# Substitutions in a minibinder against pseudouridylate synthase

Target, a pseudouridylate synthase from Bacteroidales: MIRPFDILELLPQRPPFVMVDRLIYYDPVVARSEFTIRPDNIFCTGDGRVEEAALVEIIAQTCAARMGYREKTEPSRDGMVKIGFIGMIRPLHILRAPRIGEMLTTTVEVKEDIFSTTLVETFVEASGETIATCSMKIFLTDRVPTTA

Starting minibinder, 67 residues: MSKEEQLKKIDESIDKVIKAQEEGDEEKFFDTMVELISLVKKFSKENSPQAQKKVLIKLYEFLGSVL

Structure prediction before any mutation:
């Protein structure tokens, strides 16, 4: 359905902080990713649990991957390179932490895109259940181009 | 710069963002947020993955409180 880019082409993050395996769906409003929690993941604790912050990072990287996919497939008319940062994460509802070995799907939906602000609503699913939902406000700025 | 000095600068930058939010100064808020993100990125390049994870958790906890 979508072009299967290597995730490293879509994300600025590198091991051990890559928290998305691939994008599996993309359109102008919705993106969806897959990620499997491996035992050596940086967010796994020594007692076999997974920190809940992993879910926030997975959501954030799904948003970043959406932006990266758009850059590769939809040429910009403005020629502007925009840098996004998360300015707000609320509401955040974590029903449970993911488990080692689970495959997670994360869906991001753009709700508003006005001025320098993008509002997204997101949810993470595992084992047929929603385990987290989140709203994020992403601020776009031209202050720092994509320099080293 | 030491890890401790970098963490102190990150804490100070968070305080600047809070102050800008309390004052309702939108331009200052964006400027201090950009500075905070830059400090976090520098910390991430210069310190262990476990230290980077702790700072990332701190940032996300802060971002959840700025509403």
């Amino acid at each position: 359905m979508i072009r299967p880019f290597d995730i490293l082409e879509l994300l600025p993050q590198r091991p051990p902080f890559v928290m998305v395996d691939r994008l599996i769906y993309y359109d102008p409003v919705v993106a969806r990713s897959e990620f499997t929690i491996r035992p050596d993941n940086i967010f796994c604790t020594g007692d076999g649990r997974v920190e809940e912050a992993a879910l926030v990072e997975i959501i954030a990287q799904t948003c970043a991957a959406r932006m990266g996919y758009r850059e590769k497939t939809e040429p910009s008319r403005d020629g502007m390179v925009k840098i996004g940062f998360i300015g707000m994460i609320r509401p955040l509802h974590i029903l449970r932490a993911p488990r080692i070995g689970e495959m997670l799907t994360t869906t991001v939906e753009v709700k508003e895109d006005i001025f320098s602000t993008t509002l997204v609503e997101t949810f993470v699913e595992a084992s047929g259940e929603t385990i987290a939902t989140c709203s994020m406000k992403i601020f776009l700025t031209d202050r720092v181009p994509t320099t080293a | 710069m030491s890890k401790e000095e970098q963490l102190k600068k990150i804490d100070e930058s968070i305080d600047k963002v809070i102050k800008a939010q309390e004052e309702g100064d939108e331009e200052k808020f964006f400027d201090t947020m950009v500075e905070l993100i830059s400090l976090v990125k520098k910390f991430s390049k210069e310190n262990s993955p476990q230290a980077q994870k702790k700072v990332l958790i701190k940032l996300y906890e802060f971002l959840g409180s700025v509403l």

The site combined a helical surface of the target (A53, V56, E57), largely nonpolar strands (F85 to I89, F139) and surrounding loops. Binder helix 2 laid hydrophobic side chains on target F85 and F139 and paired its D31 with target R143. Binder helix 3 ran from target loop residues F17, I42 and E51 across the helical surface to I89, and was followed by a short terminal loop.

All structures and binding effects described here were computed, and would need experiments to confirm them. Each trial made one substitution in the parent, meaning the best design up to that point.

## Trial 1: F62N

F62, in binder helix 3, had no stable contact with the target and was replaced by a small, polar asparagine. Compared with the parent, the variant was predicted to bind worse, and it was dropped.

N62 also stayed clear of the target, but neighboring binder L63 lost its packing on target I86 and its backbone hydrogen bond with I89. The phenylalanine may have helped hold this end of the helix in position.

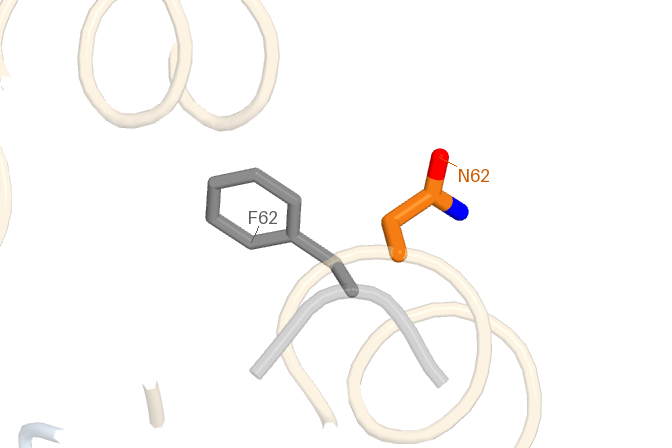
F62N, with the old side chain gray and the new one orange; target residues, blue in other close-ups, are too distant to be drawn. Throughout, dashed lines are the polar contacts of just the one model drawn; only those that persist from model to model count as bonds in the text.

## Trial 2: E35D

E35, in binder helix 2, made no lasting contact with the target. Aspartate kept its charge on a side chain one methylene shorter. The substitution boosted predicted affinity, and this variant became the parent.

D35 packed against target loop residue T146 and hydrogen-bonded to it, including to its backbone. Binder V34 also gained packing on target R143 and V144, and binder S38 on target P145. The shorter side chain probably placed the carboxylate where it could hold this loop against helix 2.

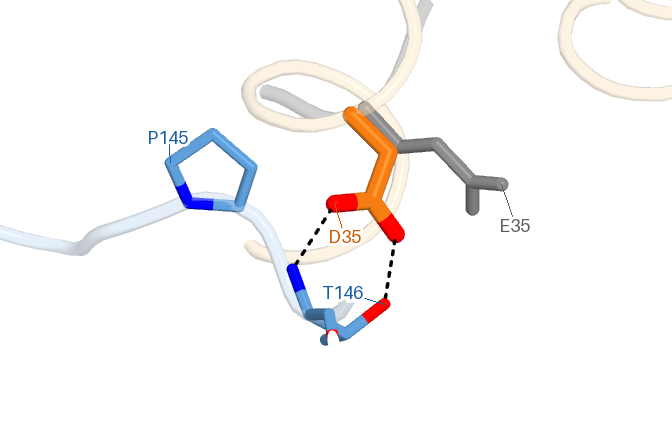
E35D beside target P145 and T146.

## Trial 3: D35T

Binder D35, now hydrogen-bonded to target T146, was changed to neutral, branched threonine. The modelled interaction suffered, so the parent kept aspartate.

T35 only grazed T146, and binder V34 lost its packing on target R143 and V144. A hydroxyl apparently could not replace the carboxylate in securing the loop.

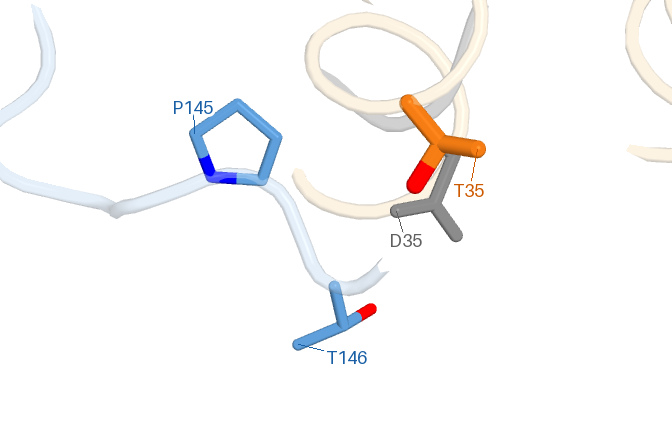
D35T with target P145 and T146.

## Trial 4: Y60F

Y60, in binder helix 3, lay against target V56, E57 and I89 and hydrogen-bonded to E57. Phenylalanine removed only its hydroxyl. The predicted binding outlook was strongly negative, and the parent stood.

F60 still touched V56 and E57, but the hydrogen bond and the I89 contact were gone. So large an effect from so small a change suggested that the hydroxyl, a good donor for a carboxylate, was central to this position.

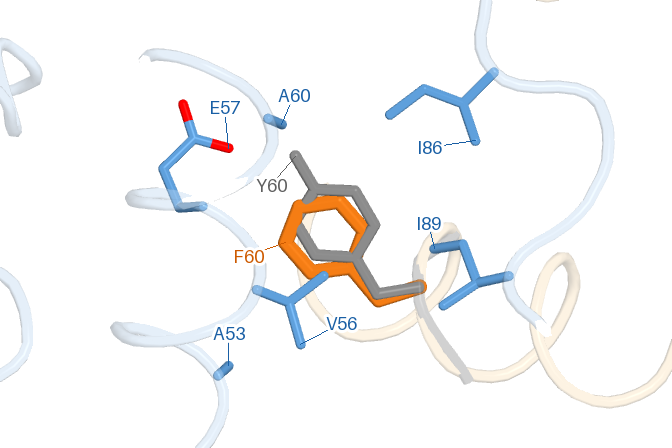
Y60F among target A53, V56, E57, A60, I86 and I89.

## Trial 5: V66S

V66, in the binder's terminal loop, brushed target R90 and was exchanged for the smaller, polar serine. The computed interface was about as good as that of the parent, which was retained.

S66 made only glancing contact with target M88 and R90. Neither side chain engaged the target much, which may explain why the exchange mattered little.

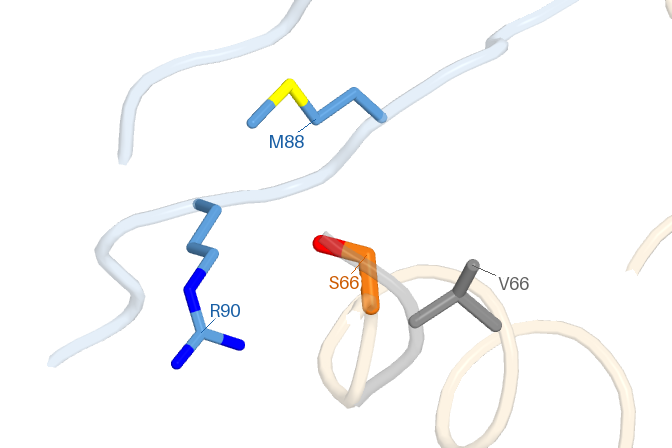
V66S near target M88 and R90.

## Trial 6: Y60E

Glutamate replaced binder Y60, putting a flexible acid where the ring had met target V56, E57 and I89. Its predicted binding was judged far worse than the parent's, and it was discarded.

The variant could not be placed reliably on the target, so no new contacts could be read. Plausibly, it both lost the aromatic packing and brought a negative charge up against E57.

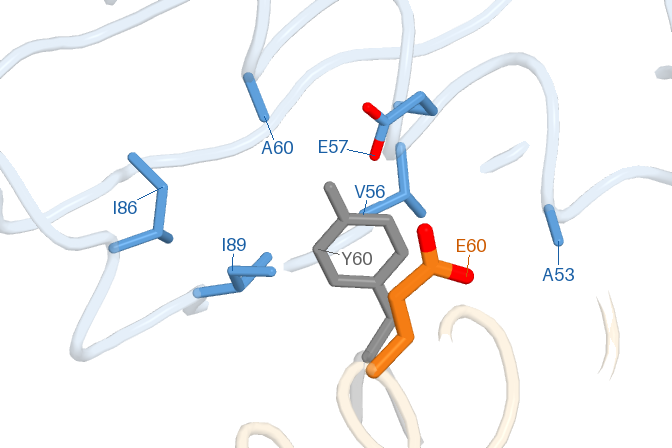
Y60E with nearby target residues, including V56, E57 and I89.

## Trial 7: D35G

Glycine removed the side chain of binder D35, the partner of target T146. This compromised predicted affinity, and aspartate stayed.

G35 had no persistent target contact. Binder F30, D31 and V34 all lost hold of target R143, although V34 gained packing on target F85. As with threonine, losing the carboxylate seemed to loosen the target loop, and glycine may also have made helix 2 less stable.

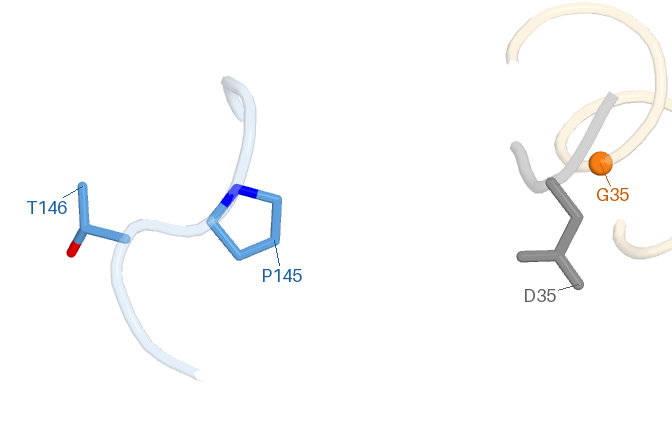
D35G next to target P145 and T146.

## Trial 8: K53I

K53, in binder helix 3, packed against target F17, I42, F43 and E51, with a hydrogen bond to the I42 backbone and a salt bridge to E51. It was changed to isoleucine. The modelled interaction suffered greatly, and the parent was kept.

I53 retained only the packing on I42 and F43. Lysine offers a long hydrocarbon stem with a charged tip, and this part of the target appeared to use both.

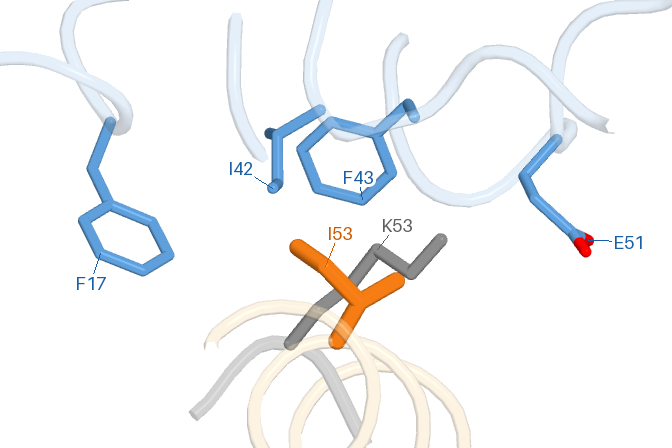
K53I among target F17, I42, F43 and E51.

## Trial 9: K53M

Methionine, unbranched like lysine but uncharged, replaced binder K53 at its contact with target F17, I42, F43 and E51. The computed outlook for binding was much poorer, so lysine remained.

No dependable bound arrangement emerged, leaving the reason to inference. Taken with isoleucine, the result pointed to a need for the ammonium group that engaged E51 and the I42 backbone.

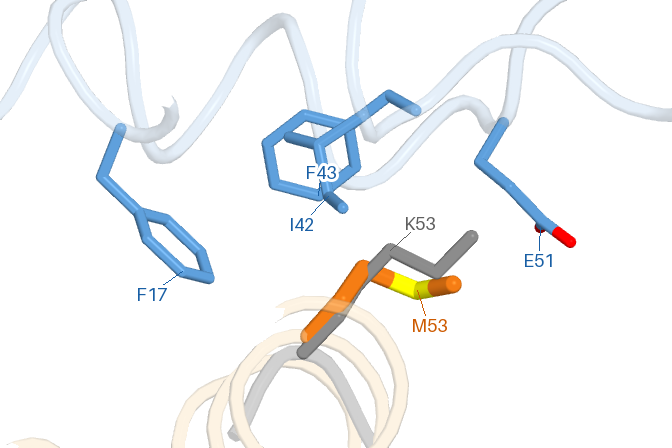
K53M with target F17, I42, F43 and E51.

## Trial 10: Y60H

Binder Y60, which bonded to target E57 and rested on V56 and I89, became histidine, a smaller ring that can also donate a hydrogen bond. The interface was predicted to be far worse than the parent's, and the substitution was rejected.

H60 packed on target A53, V56 and E57 and kept a hydrogen bond to E57, but missed I89. That bond alone was apparently insufficient without tyrosine's size and reach.

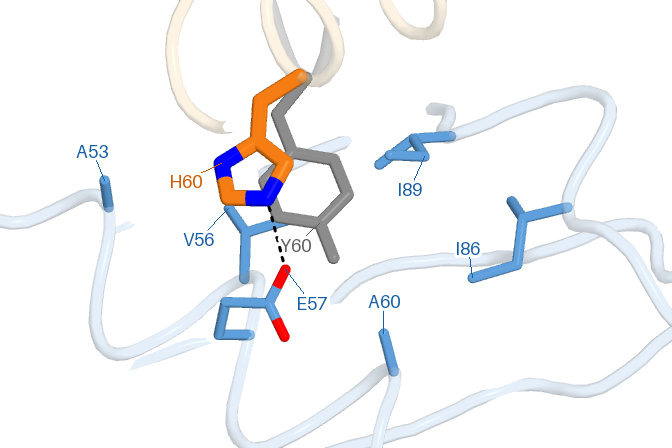
Y60H shown with target residues including A53, V56, E57 and I89.

## Trial 11: S65A

S65, in the binder's terminal loop, lightly touched target R90. Alanine removed its hydroxyl. Set against the parent, the variant was predicted to bind better, and it became the new parent, carrying both E35D and S65A.

A65 packed against target I89. Binder L67 gained contacts with target E52 and A53, and binder F29 regained the packing on target F139 seen in the starting design. A small nonpolar side chain probably suited the surface at I89 better than a hydroxyl, letting the binder's tail settle.

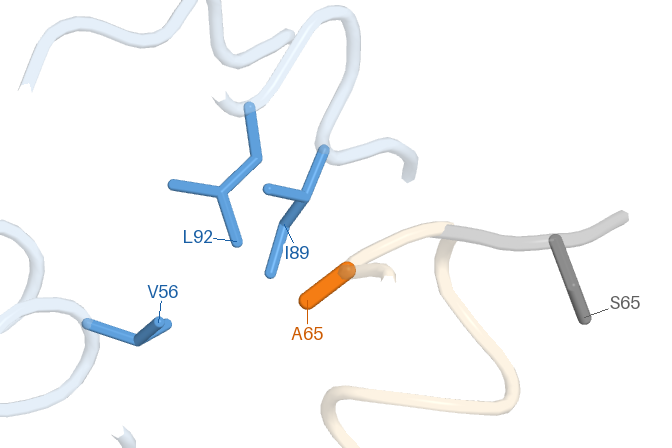
S65A with target V56, I89 and L92, the old binder overlaid on the new pose.

## Trial 12: F29H

F29, in binder helix 2, rested on target F139 and was replaced by the more polar ring of histidine. The substitution severely compromised predicted affinity and was not kept.

H29 still met F139, yet binder D35 lost its hydrogen bonds to target T146, and binder V34 left target V144. Binder F30, V34 and L67 gained contacts with target T141, F85 and R90, respectively. A poorer hydrophobic fit at position 29 may have shifted helix 2 along the site.

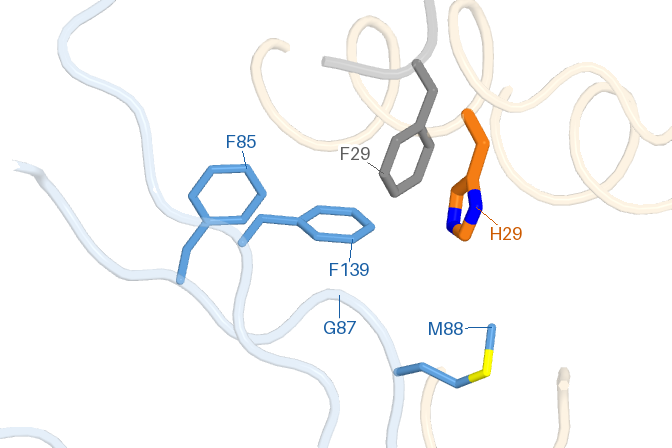
F29H near target F85, G87, M88 and F139.

## Trial 13: Y60Q

Glutamine put a flexible, neutral amide in place of binder Y60 and its contacts with target V56, E57 and I89. The computed interaction suffered heavily, leaving the parent unchanged.

Q60 packed on target A53 and V56 and hydrogen-bonded to the A53 backbone instead of E57. Binder A65 came away from target I89, and binder L67 from target E52 and A53. The amide found a partner, but seemingly could not reproduce the geometry of tyrosine.

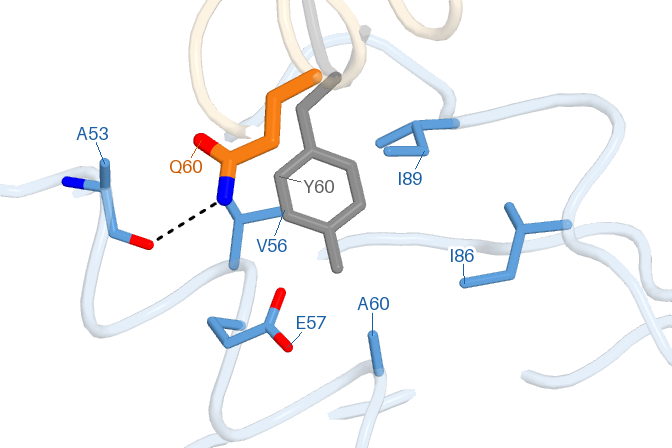
Y60Q among target residues including A53, V56 and E57.

## Trial 14: E61K

E61, in binder helix 3, had no consistent target contact, and lysine reversed its charge. The predicted binding outlook was roughly neutral, and the parent kept glutamate.

K61 found no steady partner either. The position probably faced solvent, where either charge could be accommodated, even directly beside binder Y60.

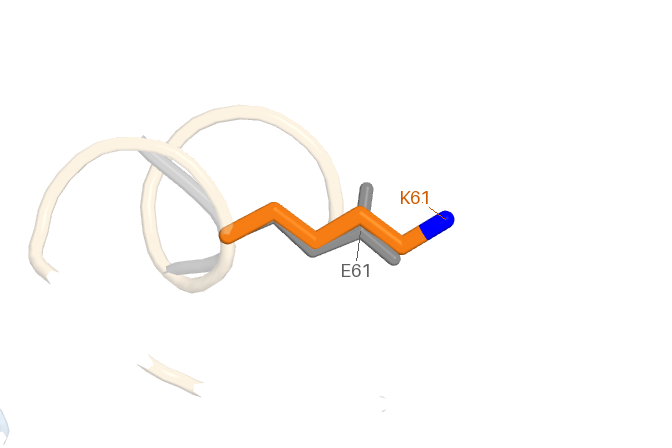
E61K, with no target residue near enough to be drawn.

## Trial 15: V34R

V34, in binder helix 2, nestled against target R143, V144 and P145. It was replaced by long, positively charged arginine. The modelled interface was much worse than the parent's, and valine stayed.

R34 made no stable target contact. Binder F30 and D31 lost their interactions with R143, and binder D35 lost its bond to the target T146 backbone. Bulk, repulsion from R143, or both may have pushed the loop away.

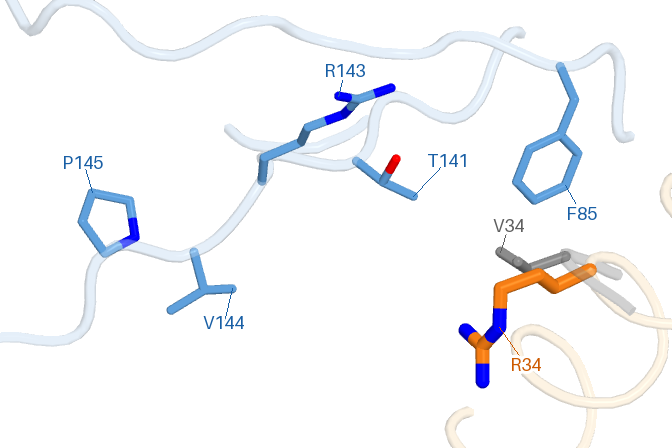
V34R with target F85, T141, R143, V144 and P145.

## Trial 16: V66I

In this parent, binder loop residue V66 just skimmed target L92. Isoleucine lengthened it by one carbon. Predicted binding was judged far worse than the parent's, and the variant was set aside.

I66 only grazed target G87, while binder A65 lost target I89 and binder L67 lost target E52 and A53. The faint contacts of residue 66 did not explain so large an effect. Since the smaller serine had been tolerated, albeit in an earlier parent, added bulk may have displaced the tail.

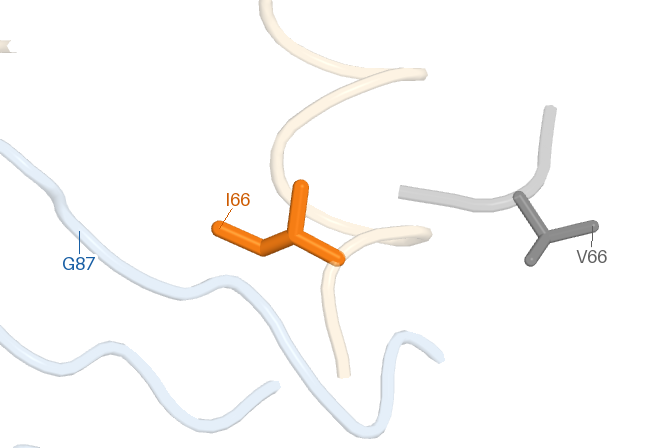
V66I beside target G87, the old binder overlaid on the new pose.

## Trial 17: D31Y

D31, in binder helix 2, formed a salt bridge with target R143 and was changed to large, neutral tyrosine. This lowered expected affinity, so aspartate was retained.

Y31 did not settle on the target. Binder F30 and V34 lost their packing on R143, and V34 also left target P145 while gaining F85. The salt bridge had likely held the arginine where its neighbors could pack against it.

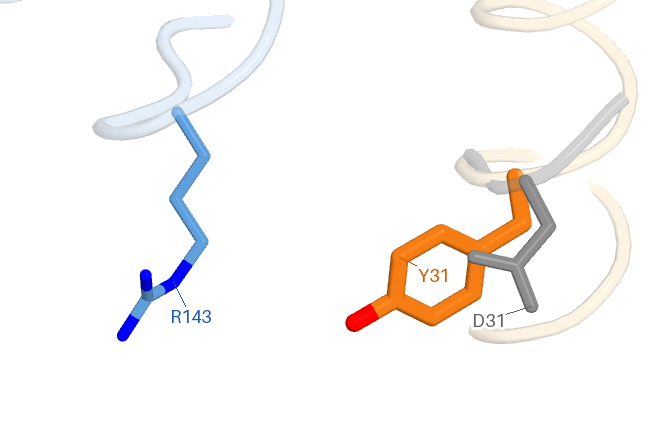
D31Y next to target R143.

## Trial 18: Y60I

Branched, nonpolar isoleucine replaced binder Y60, which had spanned target V56, E57 and I89. The predicted interaction suffered badly, and the parent stood.

I60 touched only target A53 and V56 and had no donor for E57. Binder I57 lost target A53, and both the backbone bond of binder L63 and the packing of A65 on target I89 disappeared, although binder L67 gained target G87. Hydrophobicity alone seemed unable to keep helix 3 seated.

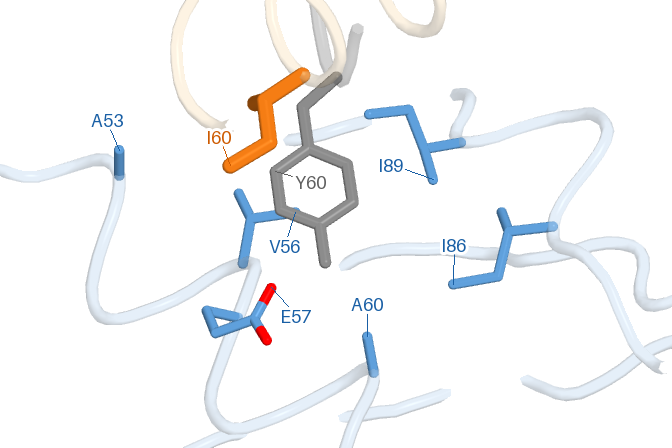
Y60I with target residues including A53, V56, E57 and I89.

## What this target wants from a binder

The best design carried E35D and S65A and was predicted to bind far better than the starting minibinder.

Final sequence: MSKEEQLKKIDESIDKVIKAQEEGDEEKFFDTMVDLISLVKKFSKENSPQAQKKVLIKLYEFLGAVL

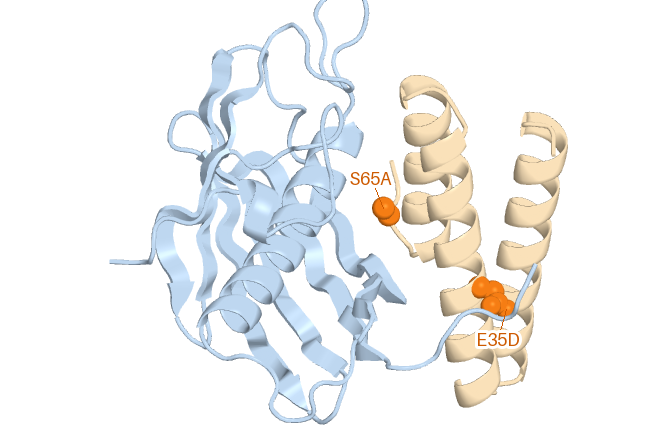
The whole final complex, with the target pale blue, the binder pale orange and the side chains that differ from the start as orange spheres.

On binder helix 3, the predictions favored tyrosine at 60, the only residue tried that both reached target I89 and hydrogen-bonded to E57. They also favored lysine at 53, with its stem against nonpolar target residues and its charge at E51 and the I42 backbone. Binder L63 added a backbone hydrogen bond to target I89.

On binder helix 2, they favored phenylalanine at 29 against target F139, alongside the hydrophobic F30, M33 and I37, which covered target F85 and were never varied. The target loop from R143 to T146 was best matched by aspartates at binder positions 31 and 35 with a compact valine at 34. In the binder's tail, small nonpolar alanine was preferred at 65.

The predictions disfavored neutral replacements at binder positions 31, 35 and 53, a long cation at 34, a polar ring at 29, extra bulk at 66 and every tested alternative to Y60. Charge reversal at 61 and serine at 66 were tolerated, whereas asparagine at 62 was not, so even a residue with no steady target contact could matter to predicted binding.